User: The target is a lipoprotein from an unclassified Aeromicrobium, possibly just one domain of it.

Target sequence: MRPALVTTIIVLGLALGACGDNKEDKMRTIDEVASQARRDIDALAARLGSDPEVREDVITDCTPGQKDSGKDLIYTIHVTIEPGAMDRLKGEIADDLKADGWTVKEDAGSDSVRFAKGDATMGAEVWEDLGKASVGGSGGCVK

Starting nanobody: DVQLQASGGGSVQAGGSLRLSCVASQNVLDRYNMGWYRQVPGSQRERVALIIDDEKHYAGSVEGRFTISRDNAKNSIYLQMNNLKPEDSAVYYCRASLFQSYWGQGTQVTVSS

Here is the predicted structure of the unmutated complex.
Amino acid sequence: MRPALVTTIIVLGLALGACGDNKEDKMRTIDEVASQARRDIDALAARLGSDPEVREDVITDCTPGQKDSGKDLIYTIHVTIEPGAMDRLKGEIADDLKADGWTVKEDAGSDSVRFAKGDATMGAEVWEDLGKASVGGSGGCVK
Amino acid sequence: DVQLQASGGGSVQAGGSLRLSCVASQNVLDRYNMGWYRQVPGSQRERVALIIDDEKHYAGSVEGRFTISRDNAKNSIYLQMNNLKPEDSAVYYCRASLFQSYWGQGTQVTVSS
């Protein structure tokens, strides 16, 4: 008499390790914020001038030297401009940005304009006598 | 936040020289556009000198007399002012700019006839 082998099919439940880790979400949030900020700053630079040259592109601590302060993008482009760039920046460019939800901030000098939307900031400093402008910004601190 | 501290102002006779200094609180001078501005009471600040990338630029009224320089090891920029004229009398400010501006406190320069 052979005993019948009862083959128990053990369905191995897929133990999916939930990796909904807050650090992954924060890193994807900084990557998404940085990507949007680069697009916005690139678009501003392209409207203001030509021959863009990226001068700074880093993700860094929101508070220098404090690694738990969150991350922010610093992104800066230099462009070549023609006369009248400041008038376009203050006029039609600023008007289009306001329609897109940006607010204008003042600077102490007459050579720059800054914009804010939520935590993001960007702006330009225009040196018409040099045929140059600096366009840059921050995506806002992501914790 | 970048803090800037300007110094080196004073009183001189016309034709004299002064050297202004500006020290940054962080090692950031190679990242920023750096400059010197001046202001007389009742007027807006005017640009005197800039370093953008490694190029130096001057207002026409000071060209040939003033020299901007940078010493990254000392985290400092300077303004050498030669052949000073009474119209150079002003409060001088240093500035660091990336996408926003940081200003030093002013240092007074007074040039007497």

Where do they meet?

Expert: Mostly on the target's strands, where I74 and W127 offer hydrophobic surface among charged residues such as R55, E125 and K132. The nanobody uses all three CDR loops and some framework. Numbering is sequential along each chain, not an antibody scheme. The structures, and whether binding goes up or down, come from computation, with no measurement to confirm them.

User: With the starting nanobody as the baseline, what does L50→V/R95→E/L98→I/S101→R do?

Expert: Predicted affinity falls. In CDR3, R95 forms a salt bridge with the target's E125, whereas E95 puts two negative charges together. V50 also loses the leucine's contact with target W127. These changes probably outweigh R101's new salt bridges to target D111 and E125, and I98's added contacts.

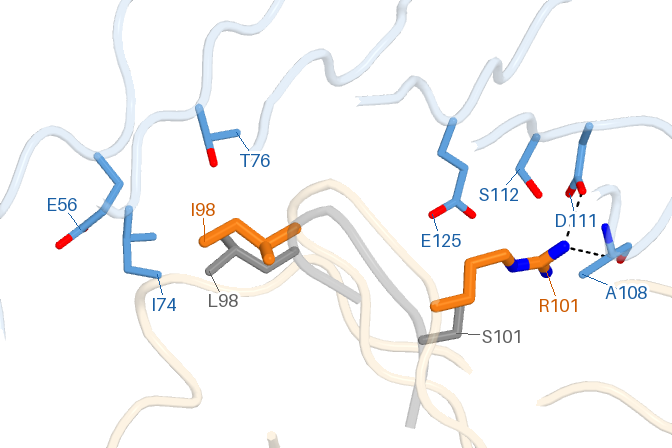
L98→I and S101→R near target E56, T76, D111 and E125, with old side chains gray, new ones orange and target residues blue. Throughout, dashed lines are the polar contacts of just the one model drawn; only those that persist from model to model count as bonds in the text.

User: How about I52→V/S101→P?

Expert: Predicted affinity holds steady, so the baseline stays. In CDR2, valine rests against the target's W127 as isoleucine does, suggesting that the extra carbon is dispensable. P101 sits more closely against target D107, without evident benefit.

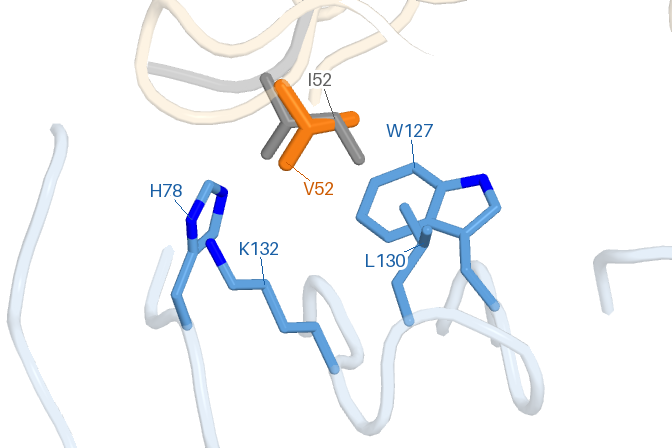
I52→V with target H78, W127, L130 and K132.

User: And Q26→I/N33→E/D53→T/F99→Y?

Expert: This candidate is about as likely to bind, by the model, and is not kept. E33 gains hydrogen bonds to target H78 and S134 but sits near the like charge of E125. T53 gives up salt bridges to target R55 and K132, though it hydrogen-bonds to R55. Y99 still lies against target I74, and I26 makes no lasting contact. Gains and losses may cancel.

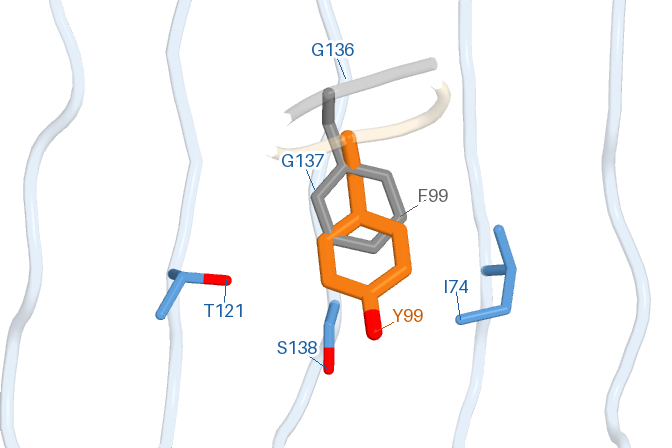
F99→Y with target I74, G136, G137 and S138.

User: What happens with I52→K/S101→T?

Expert: Predicted affinity falls. Lysine abandons the hydrophobic contact with target W127 and brings a positive charge near R55. The binder's D53 and E55 also lose their salt bridges to target K132. Since T101, like the serine, only grazes the target, the lysine is the likelier cause.

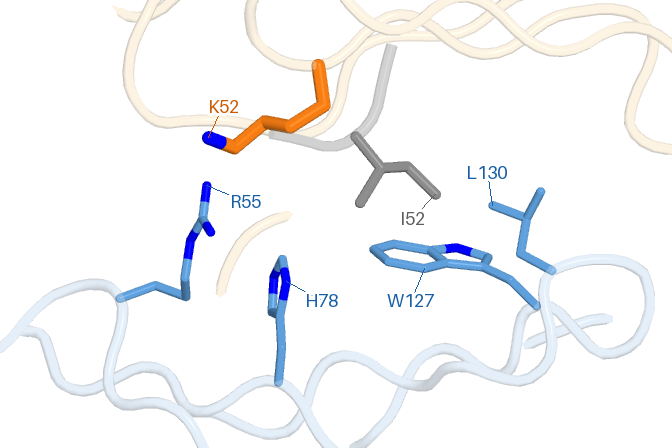
I52→K with target R55, H78, W127 and L130.

User: What about I52→A/F99→Y?

Expert: By the model it is more likely to bind, and it becomes the baseline. Even alanine reaches the target's W127. Y99 stays against target I74 and G137, exchanges G136 for S138, and gains a hydrogen bond to R114 involving backbone. The binder's framework Y37 and Q44 now meet target D111 and S110. A smaller residue 52 may let the surfaces settle differently, but neither replacement is tested alone.

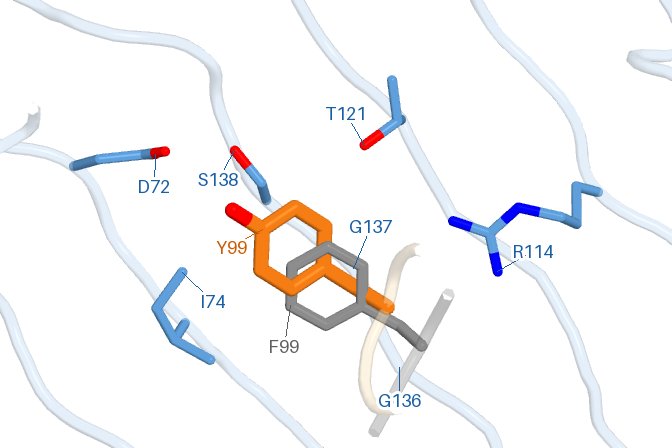
F99→Y with target I74, R114, G137 and S138.

User: From there, R95→L/S101→Y?

Expert: Predicted affinity falls sharply. In this baseline, R95 forms salt bridges with the target's D107, D111 and E125, and leucine can make none of them. Y101 trades a hydrogen bond to target D107 for contacts around R114 and E125, while framework contacts with target S110 disappear. Leaving the acidic cluster without its positive partner is probably the main cost.

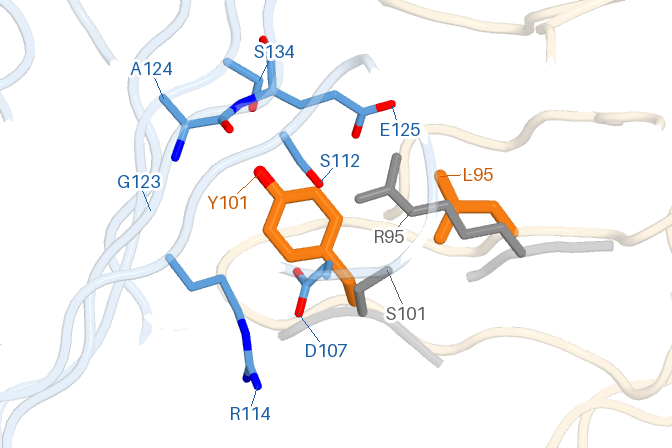
S101→Y and R95→L with target D107, S112, R114 and E125.

User: How does D53→G/Q100→F fare?

Expert: It is far less likely to bind, by the model. In CDR2, D53 has a salt bridge to target R55 and a hydrogen bond to H78, and glycine has no side chain to supply either. F100 gains a contact with target T121, which apparently cannot compensate.

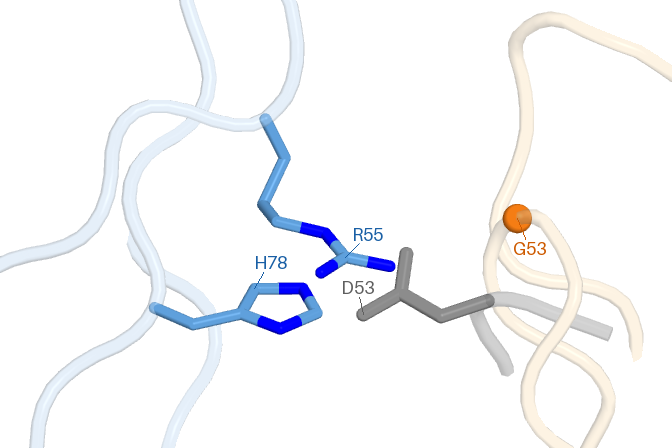
D53→G with target R55 and H78.

User: And D30→S/Y32→D, in CDR1?

Expert: Predicted affinity falls. Neither position holds a stable contact with the target before or after, so the contacts do not explain the result.

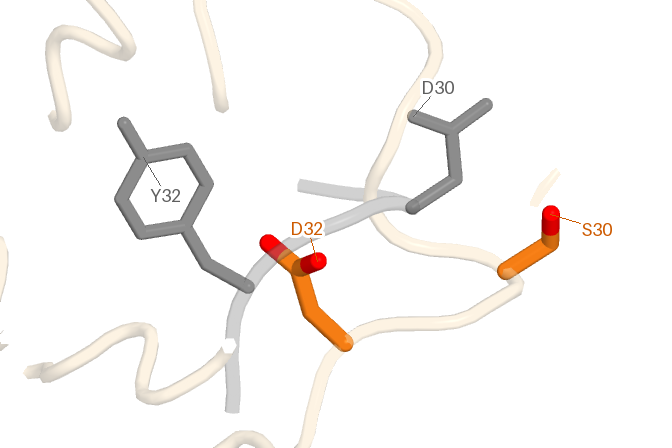
Y32→D and D30→S, with no target residue near enough to draw.

User: What comes of N33→P/D53→L?

Expert: A large fall in predicted affinity. P33 keeps the contact with target W127. L53 lies against target R55 and H78 but cannot make the aspartate's polar bonds, and several framework contacts go too. Filling the space at 53 seems insufficient, although proline may also disturb CDR1.

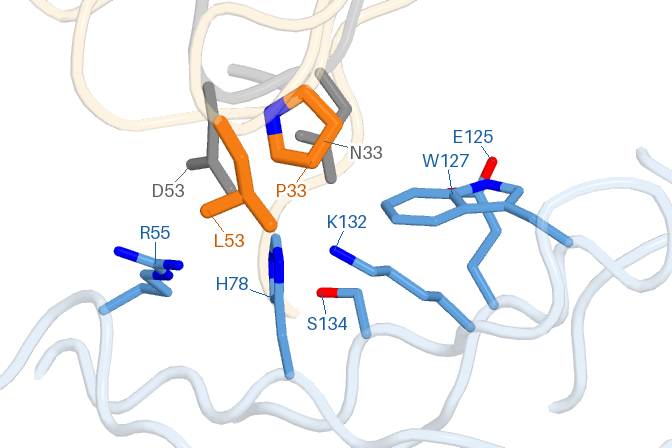
D53→L and N33→P with target R55, H78 and W127.

User: What does R31→N/S97→Y do?

Expert: The model makes this candidate much less likely to bind. N31 still touches the target's E56 but loses the salt bridge. Y97 replaces serine's hydrogen bond to target E125 with packing and a bond to that residue's backbone. Framework contacts with target S110 vanish, so the bulky ring may be pushing the surfaces apart.

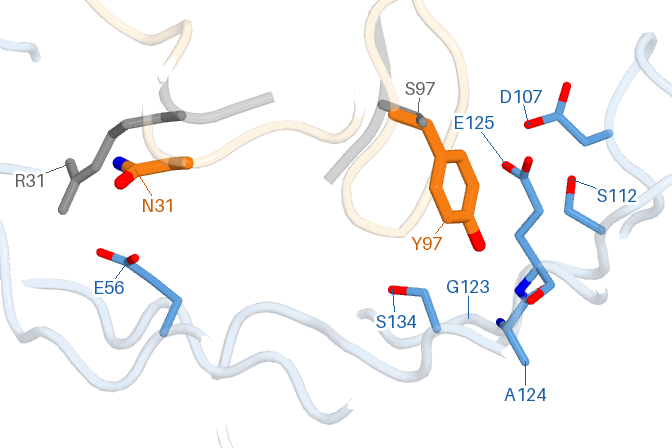
S97→Y and R31→N with target E56, S112 and E125.

User: How about Y32→D/K56→E/Y58→T/L98→F?

Expert: Predicted affinity rises, and all four enter the baseline. This time D32 forms a salt bridge with the target's R55, where tyrosine has no lasting contact. F98 keeps leucine's contact with target I74 but not T76. The binder's E56 and T58 stay off the target. The new bridge plausibly helps, but Y32→D also appears in a candidate where it makes no bridge and predicted affinity falls, so context seems to matter.

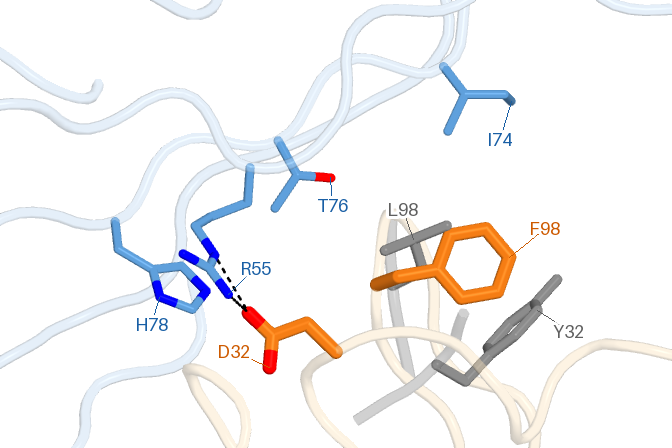
L98→F and Y32→D with target R55, I74, T76 and H78.

User: And M34→I/Q100→F on that baseline?

Expert: It is more likely to bind, by the model, and both replacements carry forward. Glutamine only brushes the target's R114, whereas F100 lies against I74 and S138, adding a ring to the hydrophobic contact there. Residue 34 stays off the target, so any effect would be indirect. Q100→F's earlier showing may reflect its pairing with D53→G, or its different placement.

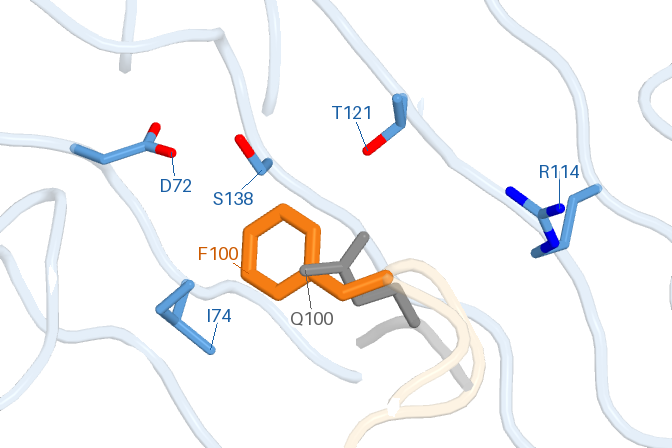
Q100→F with target I74, R114, T121 and S138.

User: What about N33→E/A52→L/D54→A/F98→Y?

Expert: Predicted affinity falls steeply, and the binder shifts on the target. In the current baseline, F98 lies across target G123 to E125, S134 and V135, while Y98 sits by I74 and T76 instead. A54 loses a salt bridge to target R55. E33 and L52 keep their predecessors' contacts. The displaced ring and lost bridge are plausible causes, though the larger residue 52 could contribute.

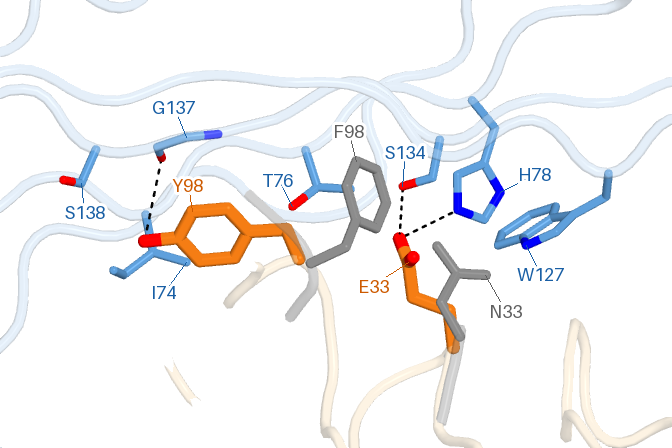
F98→Y and N33→E with target I74, T76, H78 and W127, the old binder overlaid on the new pose.

User: What happens with R31→H/R95→Y/Y99→A/F100→Y?

Expert: This candidate is far less likely to bind, by the model. Y95 offers one hydrogen bond to target E125 in place of arginine's salt bridges. A99 loses target I74 and G136, and Y100 loses S138. H31 gains a hydrogen bond to target E56, but CDR3 gives up both charge pairing and packing, which probably dominates.

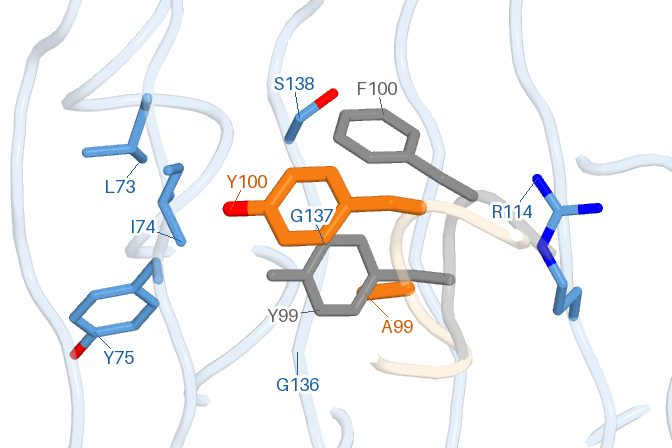
Y99→A and F100→Y with target I74, G136, G137 and S138.

User: And D53→S/A59→P/F98→M/Y102→L?

Expert: Predicted affinity is essentially unchanged, and the baseline stands. S53 loses the salt bridges but keeps the hydrogen bond to target H78 and avoids the like charge of target E53. Positions 59 and 102 are peripheral. M98 loses the phenylalanine's packing with no overall penalty, which the contacts do not readily explain and which cautions against calling F98 essential.

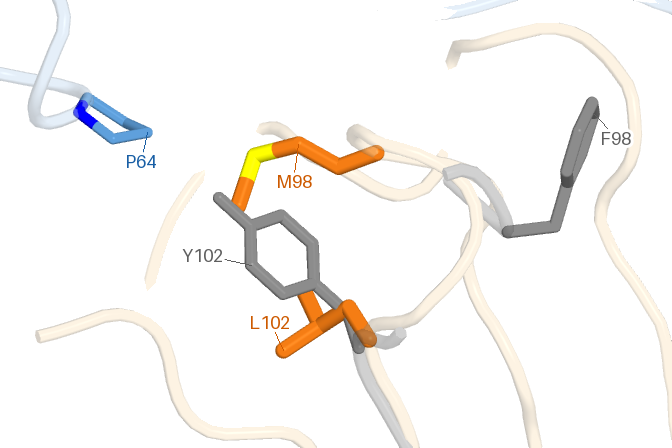
F98→M and Y102→L with target P64, the old binder overlaid on the new pose.

User: How does D54→E/A59→S do?

Expert: By the model it is no more or less likely to bind, and it is not adopted. The longer E54 loses the salt bridge to target R55, while residue 59 only skims target D129 either way. That bridge seems dispensable, perhaps because the binder's D32 and D53 also pair with R55.

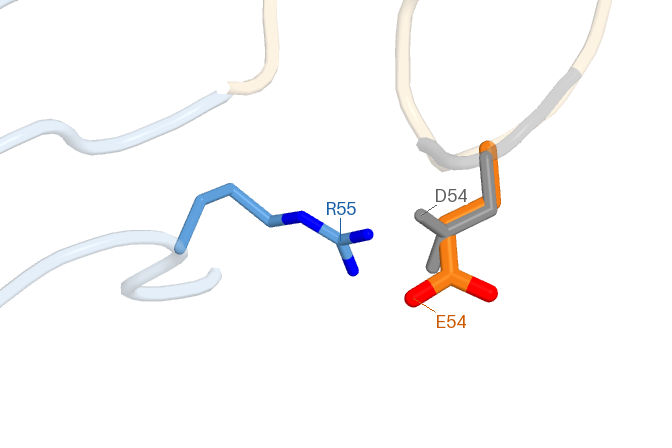
D54→E with target R55.

User: Which design comes out best overall?

Expert: The one carrying Y32→D/M34→I/I52→A/K56→E/Y58→T/L98→F/Q100→F together with F99→Y. Its predicted affinity is far above the starting nanobody's, and its interface is modelled with confidence.

Final sequence: DVQLQASGGGSVQAGGSLRLSCVASQNVLDRDNIGWYRQVPGSQRERVALIADDEEHTAGSVEGRFTISRDNAKNSIYLQMNNLKPEDSAVYYCRASFYFSYWGQGTQVTVSS

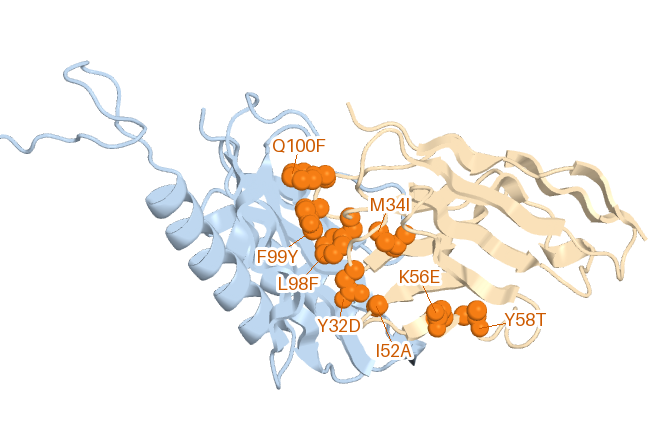
The final complex, with the target pale blue, the binder pale orange and side chains that differ from the start as orange spheres.

User: So what does this target want from a binder?

Expert: The predictions favor arginine at binder position 95, facing the target's D107, D111 and E125. Position 53 suits a small hydrogen-bonding side chain near target R55 and H78: aspartate, with serine or threonine apparently tolerated. Aspartates at 32 and 54 add charge pairing with R55.

They also favor aromatic rings at 99 and 100 against target I74, and a small hydrophobic residue at 52 against W127. Phenylalanine suits 98, though less decisively. The binder's N33 and framework Y37, Q44, R45 and R47 complete much of the modelled interface.

The replacements to avoid are those that remove the positive charge at 95, put glycine or leucine at 53, or bring lysine to 52, and probably a bulky ring at 97 or alanine at 99. Every candidate combines replacements, so these preferences remain inferences.